Scientist: The target is a Bacteroidota HxlR family transcriptional regulator: MPVVIACRQNMIAIQDTLDVISGKWRIPIIVCLTMRPELSFTELKEELVYISAKVLSAELRFMEENNLVSREVKKTTTLTVKYSLTAYGRTLERLLFSLMDWGLTHRVQITGKQALEVSNEDYINALRANLPPVVPGIV

The starting nanobody, numbered sequentially along its chain, is: EVQLVESGGGLVQAGGSLRLFCAASGFTFSEYIMAWLRQAPGKRREWVALITISGAALYADSVKDRFTISRDNAKNTVSLQMNSLKPEDTAIYFCARMYLFGPDLWGQGTQVTVSS

Computed backbone of the complex, before any changes:
Amino acid sequence: MPVVIACRQNMIAIQDTLDVISGKWRIPIIVCLTMRPELSFTELKEELVYISAKVLSAELRFMEENNLVSREVKKTTTLTVKYSLTAYGRTLERLLFSLMDWGLTHRVQITGKQALEVSNEDYINALRANLPPVVPGIV
Amino acid sequence: EVQLVESGGGLVQAGGSLRLFCAASGFTFSEYIMAWLRQAPGKRREWVALITISGAALYADSVKDRFTISRDNAKNTVSLQMNSLKPEDTAIYFCARMYLFGPDLWGQGTQVTVSS
């Protein structure tokens, strides 16, 4: 395969990835659904401060159409729609981890600042909001 | 058997130094961000330091300029050099493996006691 053709194909693949994860809300939605395995539309809207219902609906539709999110009707005391990541959607977790690692390194490289920006209070607040613990549960 | 084992804790006088070590086994160490956390008596666990895959180090404000985190991917170890120790640094220190949302593995911890 000629180098020029291989470079072009690789650039298209990178662009396809960016098309999926780009935007203000795509990554935050993935993060919410990773931290909490099932969420209703209302629960997602509450976690994603300032997102409009119209925008959230459009984002979830896009993610469903790309097989990243599944939508399920739960028949409990009341009919409830729940959203979760598909197995395919969960494959994005390693990519996001790589982006986070590069971003942390880049911030130190550019600013020279070696301060941790996530406070211990953010961990406590996640526990109070009944999110799954990201850090092993200690009371 | 995936595990992290901390060592190097002990009793030290205020103003002194101590070096903690963490040995990792059972996973590909070089592919993970590593961290140190600590828990003082009666307090909640707090972040101390984090080191990225490429070796960039980040610190809590309370330990910046006194503590140095480093990693050795050949030996599967992460270490914490602690200088100018204060009584408020007294805590159990935990080594942690980081994933996207925080630690997903840590050890039993090593006690550090700083006397005045």

Where do they meet?

Colleague: The binder's CDR loops cover a helical surface around target F97, D101 and T105, with CDR3 reaching T34 and M35. CDR2 and the framework also meet the target's Q114–N120 stretch. All structures and binding effects here are computed, not measured.

Scientist: What does Y59→D/Y99→T/L100→G do to binding?

Colleague: It weakens predicted binding, and no reliable pose emerges. In CDR3, Y99 lies against target F97, and L100 against target L96 and M100, so shrinking both plausibly costs hydrophobic contact. CDR2's Y59 also gives up its ring beside target Q114.

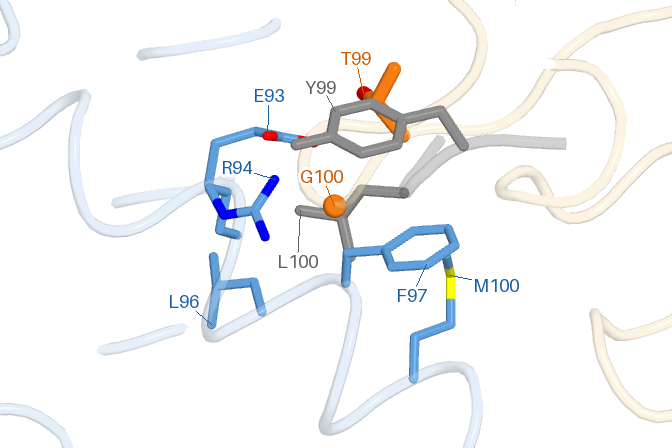
Binder Y99→T/L100→G near target L96, F97 and M100, with old side chains gray, new ones orange and target residues blue. Here and below, any dashes link polar atoms that lie close in one sampled model; the description keeps to bonds found in a majority of the models.

Scientist: How does Y32→E/I33→Y/F101→V affect binding strength?

Colleague: Predicted strength falls sharply, leaving the pose uncertain. CDR1's Y32 makes little contact, but I33 rests on target F97 and D101, where tyrosine may crowd. Valine may fall short of target V31, T34 and M35, which F101 covers.

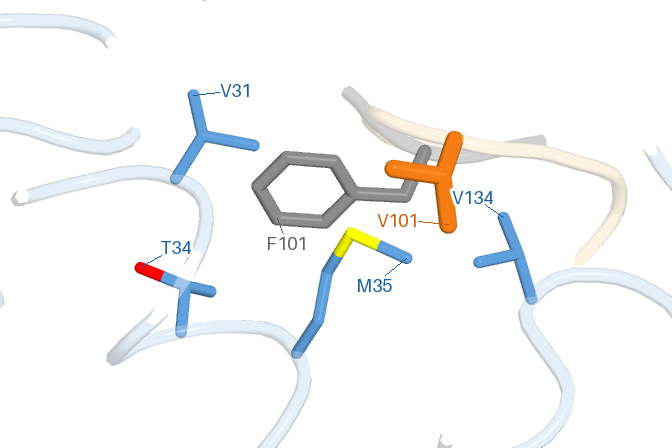
Binder F101→V near target V31, T34 and M35, overlaid on the earlier pose.

Scientist: Is binding enhanced by I53→L/M98→L?

Colleague: Yes, it is predicted to improve, and this becomes the running best. In CDR2, leucine keeps isoleucine's packing against target F97 and D101 and its backbone hydrogen bond to D101. CDR3's position 98 still only grazes F97. These unchanged contacts don't explain the gain.

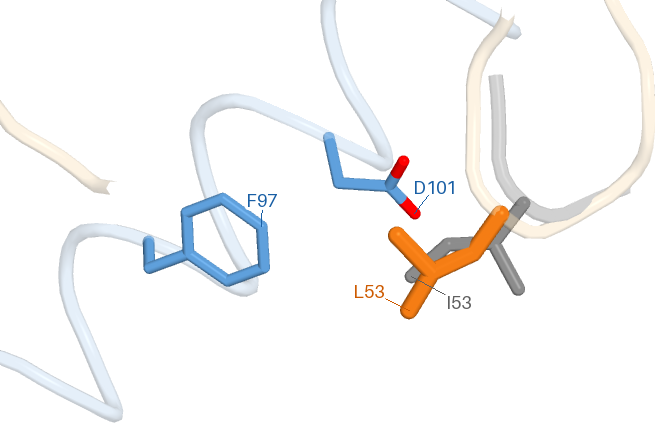
Binder I53→L beside target F97 and D101.

Scientist: After L53→F/Y59→R, does binding go down?

Colleague: Yes, predicted binding drops. F53 additionally reaches target S98, but R59 lacks tyrosine's backbone hydrogen bonds to target Q114 and L116. The pose shifts: binder S54 swaps its bond to target T105 for D101, and A57 releases target Q114. Loosening along that loop may outweigh the added packing.

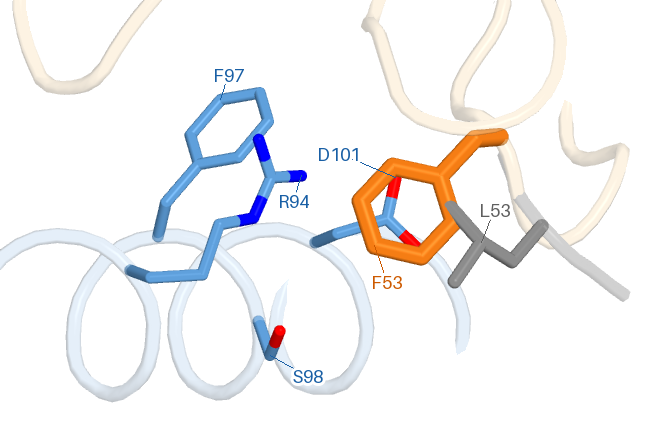
Binder L53→F among target F97, S98 and D101.

Scientist: What does E31→R/A57→E/L100→V do?

Colleague: It greatly weakens modelled binding. CDR1's R31 brings positive charge close to target R94, probably repelling it. E57 loses the backbone bond to target Q114, and the shorter V100 no longer packs against target L96 and F97. The pose moves too.

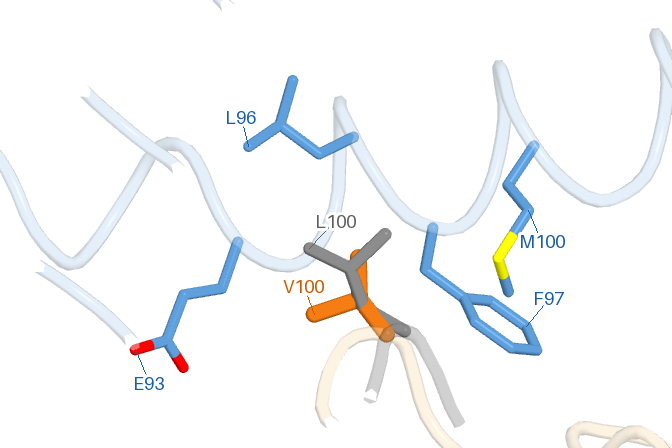
Binder L100→V near target L96, F97 and M100.

Scientist: What is the impact of Y59→R/Y99→L/F101→L?

Colleague: Predicted binding strengthens, giving a new running best. L99 keeps target F97 but leaves R94. L101 trades packing on target V31 for a backbone bond to N130, retaining T34 and M35. R59 hydrogen-bonds to target Q114, though the L116 bond goes. As the pose shifts, framework R45 gains target P132 and W47 gains L116. Flexible leucines may seat CDR3 better, but no substitution is isolated.

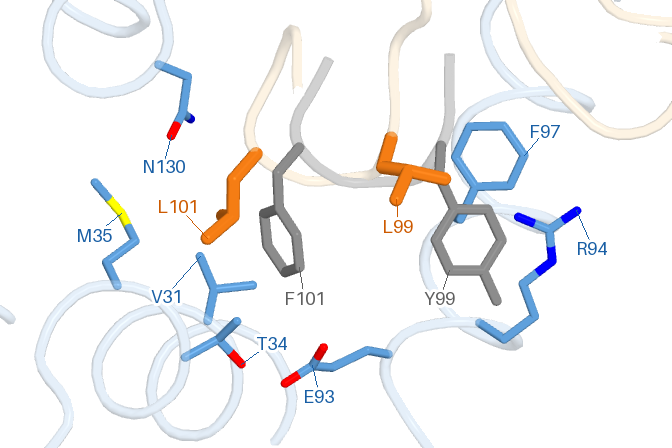
Binder Y99→L/F101→L near target T34, M35, F97 and N130.

Scientist: Does L101→F/G102→R enhance binding?

Colleague: No, it is predicted to be much diminished, without a dependable pose. Phenylalanine is tolerated at 101 in earlier designs, so suspicion falls on arginine. CDR3's G102 skims target L127 and N130, perhaps leaving little room for a side chain.

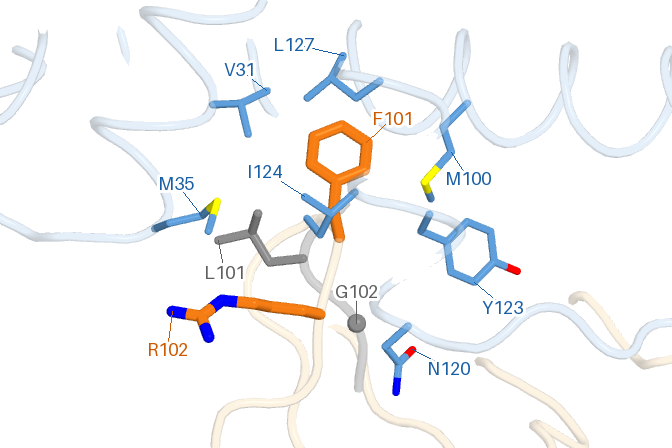
Binder L101→F/G102→R near target V31, M35, Y123 and L127.

Scientist: Does binding fall with I33→R/G102→Y?

Colleague: Yes, steeply in the prediction, and the pose is unresolved. Arginine might pair with target D101, but it replaces I33's compact hydrophobic contact with target F97. Tyrosine also adds bulk where glycine has none.

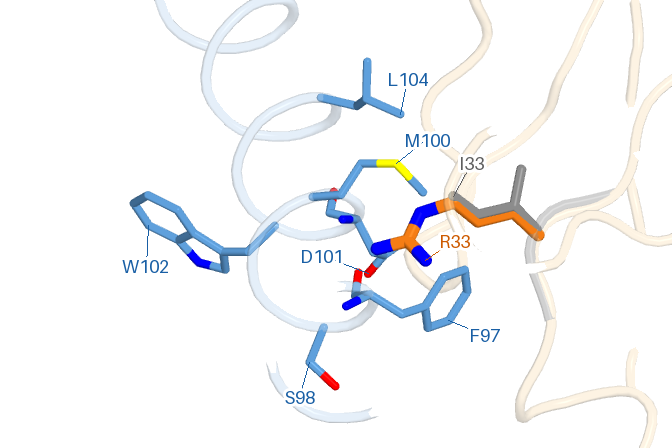
Binder I33→R near target F97 and D101, overlaid on the earlier pose.

Scientist: What happens with L58→F/L98→V/L100→K?

Colleague: Predicted binding weakens greatly, with no convincing placement. CDR2's L58 nestles among target L104, V108, Q114 and L116, where a ring may not fit. L98 makes little contact, while K100 would bring charge to the hydrophobic target L96 and F97.

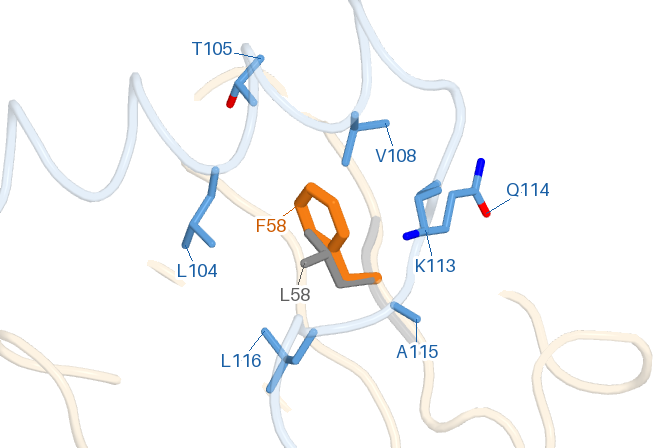
Binder L58→F among target L104, V108 and L116, overlaid on the earlier pose.

Scientist: How does S54→A/R59→Y/L98→M affect binding?

Colleague: Predicted strength increases, and this is now the running best. Y59 packs against target Q114, keeping the backbone bond, and binder A57 regains its own bond there. That may offset R45 leaving target P132 and CDR2's A54 losing serine's bond to target T105, which appears dispensable. M98 remains peripheral.

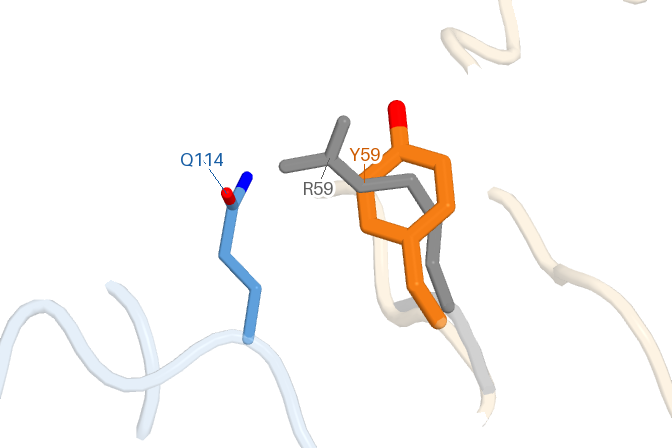
Binder R59→Y beside target Q114.

Scientist: Is binding improved by L50→F/A54→L/G102→R?

Colleague: No, the prediction is far poorer and the pose doubtful. The old residues make only glancing contacts: L50 with target L104 and Y123, A54 with T105, and G102 with L127. All grow larger, so light contact may not mean spare room.

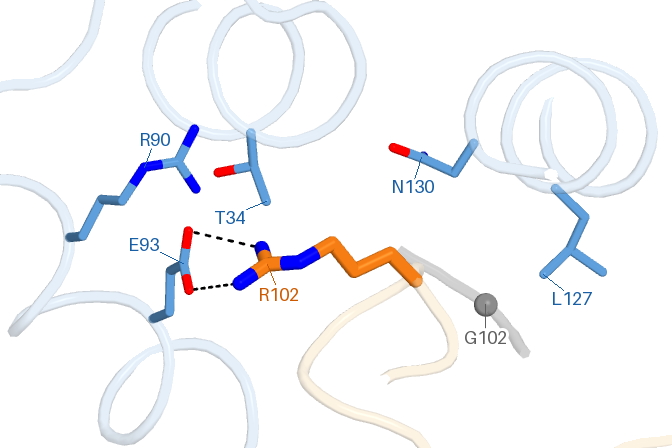
Binder G102→R near target T34, L127 and N130.

Scientist: Does E31→Y/L100→W/P103→S lower binding?

Colleague: Yes, predicted binding drops heavily, with no trustworthy pose. E31's backbone bonds to target R94, and tyrosine removes the complementary charge. Tryptophan may overfill L100's place at target L96 and F97, while serine removes the CDR3 proline resting on target L131.

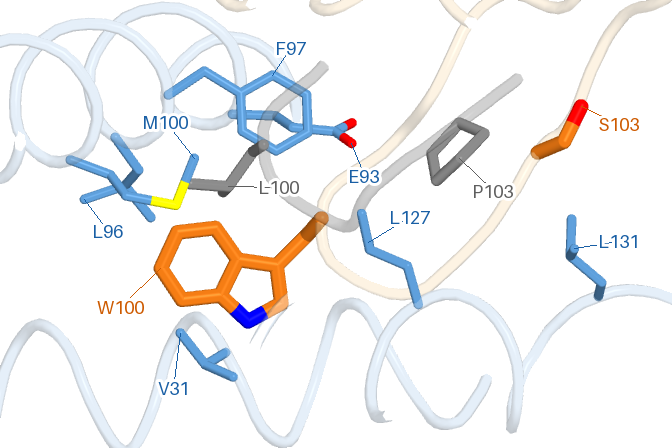
Binder L100→W/P103→S near target L96, F97 and L131.

Scientist: What does L53→Y/L99→M/G102→P do?

Colleague: It markedly weakens predicted binding and leaves the placement uncertain. Both replaced leucines lean on target F97, so their replacements may fit it less well. Proline also restricts the backbone where glycine may let CDR3 turn.

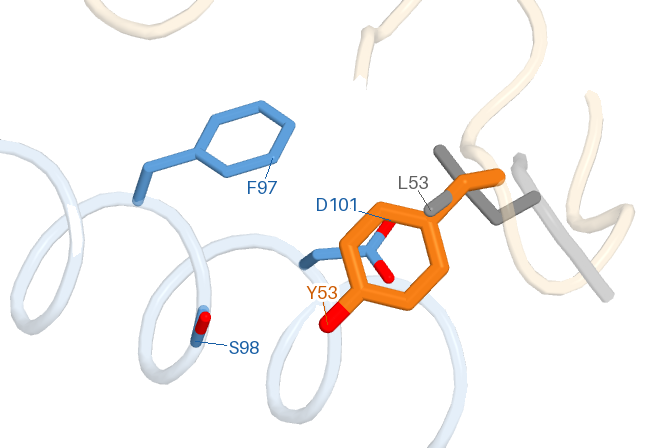
Binder L53→Y beside target F97, S98 and D101.

Scientist: What is the effect of Y32→I/G102→W?

Colleague: Expected binding decreases greatly, without a credible pose. Y32 only brushes target F97, though it could support CDR1's shape. Tryptophan at 102 again suggests crowding near target L127.

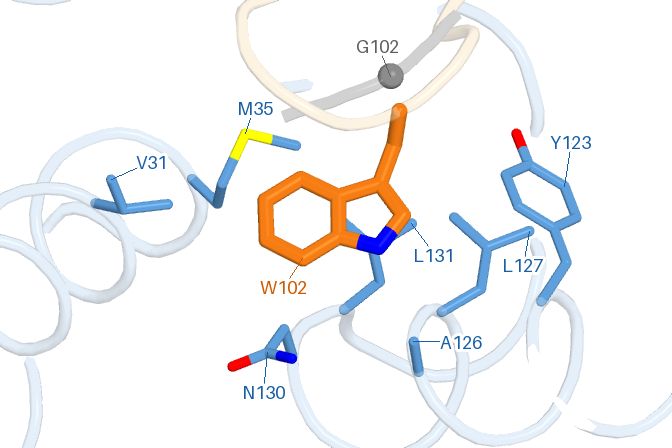
Binder G102→W near target Y123, L127 and N130.

Scientist: Does E31→Q/T52→L strengthen binding?

Colleague: No, it is predicted to be far weaker, and no clear pose forms. CDR2's T52 packs against target L104 and hydrogen-bonds to T105; leucine is larger and lacks the hydroxyl. Glutamine removes the negative charge near target R94.

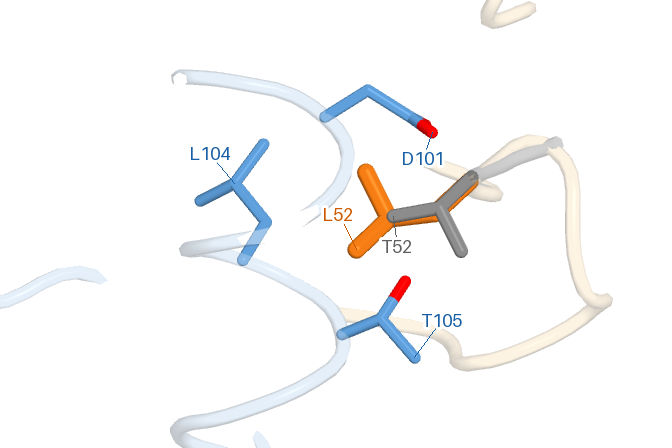
Binder T52→L near target L104 and T105, overlaid on the earlier pose.

Scientist: After I33→V/L100→Y, does binding decline?

Colleague: Yes, substantially in the prediction, with the pose in doubt. Valine shortens I33's reach toward target F97, while tyrosine brings a bulky, polar-tipped ring to target L96 and F97. Either could spoil a close fit.

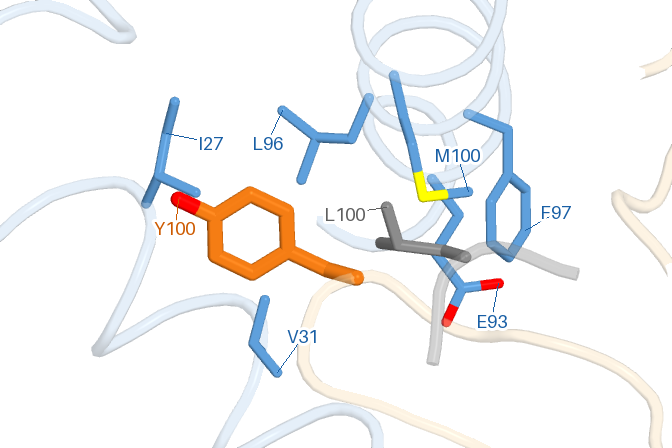
Binder L100→Y among target L96, F97 and M100.

Scientist: What does E31→W/L101→S do to binding?

Colleague: Modelled binding weakens severely, and no pose is dependable. Serine could keep L101's backbone bond to target N130, but hardly its packing against T34 and M35. Tryptophan replaces the acid near target R94 with bulk.

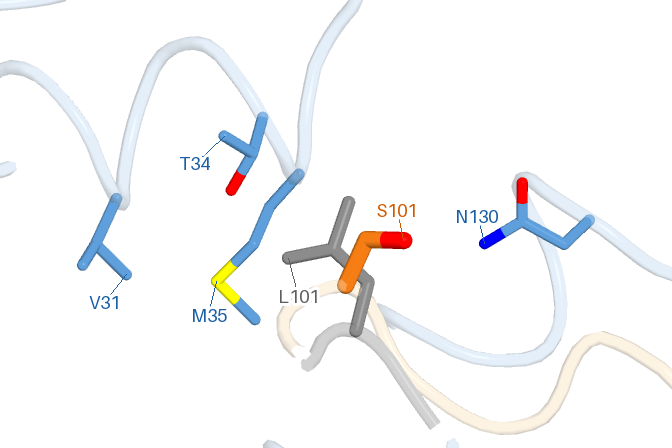
Binder L101→S near target T34, M35 and N130.

Scientist: How does T52→S/G102→Y affect binding?

Colleague: Predicted strength falls a long way, again without a reliable pose. Serine keeps a hydroxyl for target T105 but lacks the methyl that may pack against L104. Tyrosine at 102 could alone account for the loss.

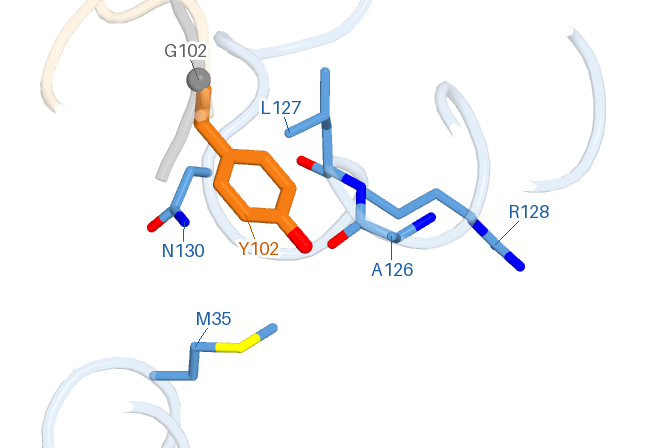
Binder G102→Y near target L127 and N130, overlaid on the earlier pose.

Scientist: Which design is best overall?

Colleague: The one from the S54→A/R59→Y/L98→M trial, which differs from the start by I53→L/S54→A/Y99→L/F101→L. Its predicted binding is far better, with moderate confidence in the interface.

Its sequence is: EVQLVESGGGLVQAGGSLRLFCAASGFTFSEYIMAWLRQAPGKRREWVALITLAGAALYADSVKDRFTISRDNAKNTVSLQMNSLKPEDTAIYFCARMLLLGPDLWGQGTQVTVSS

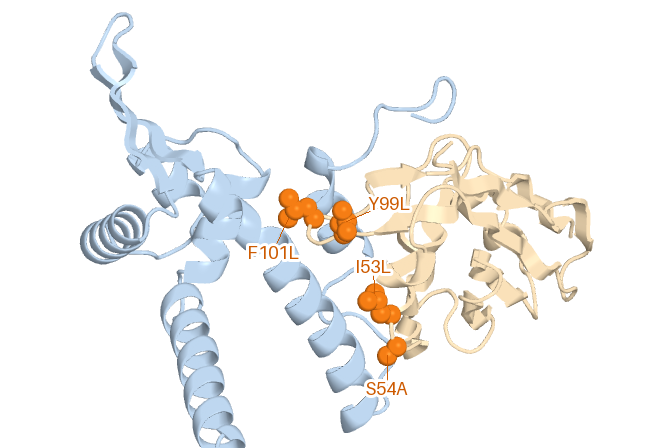
The final complex, target pale blue and binder pale orange, with side chains differing from the start as orange spheres.

Scientist: What does this target want from a binder?

Colleague: The predictions favor medium-sized hydrophobic side chains: binder I33, L53, L99 and L100 around target F97, L101 against target T34 and M35, and L58 against target V108 and L116. Binder T52 supplies a hydroxyl for target T105, while the backbones of A57 and Y59 hold target Q114. Framework W47 and W106 extend the packing to target Y123 and L131.

They also favor keeping binder E31 near target R94, a small residue at binder 54, and glycine at 102. They disfavor positive charge at binder 31, and charge, large rings or shorter side chains at binder 100. Because the substitutions come in groups, each preference remains an inference.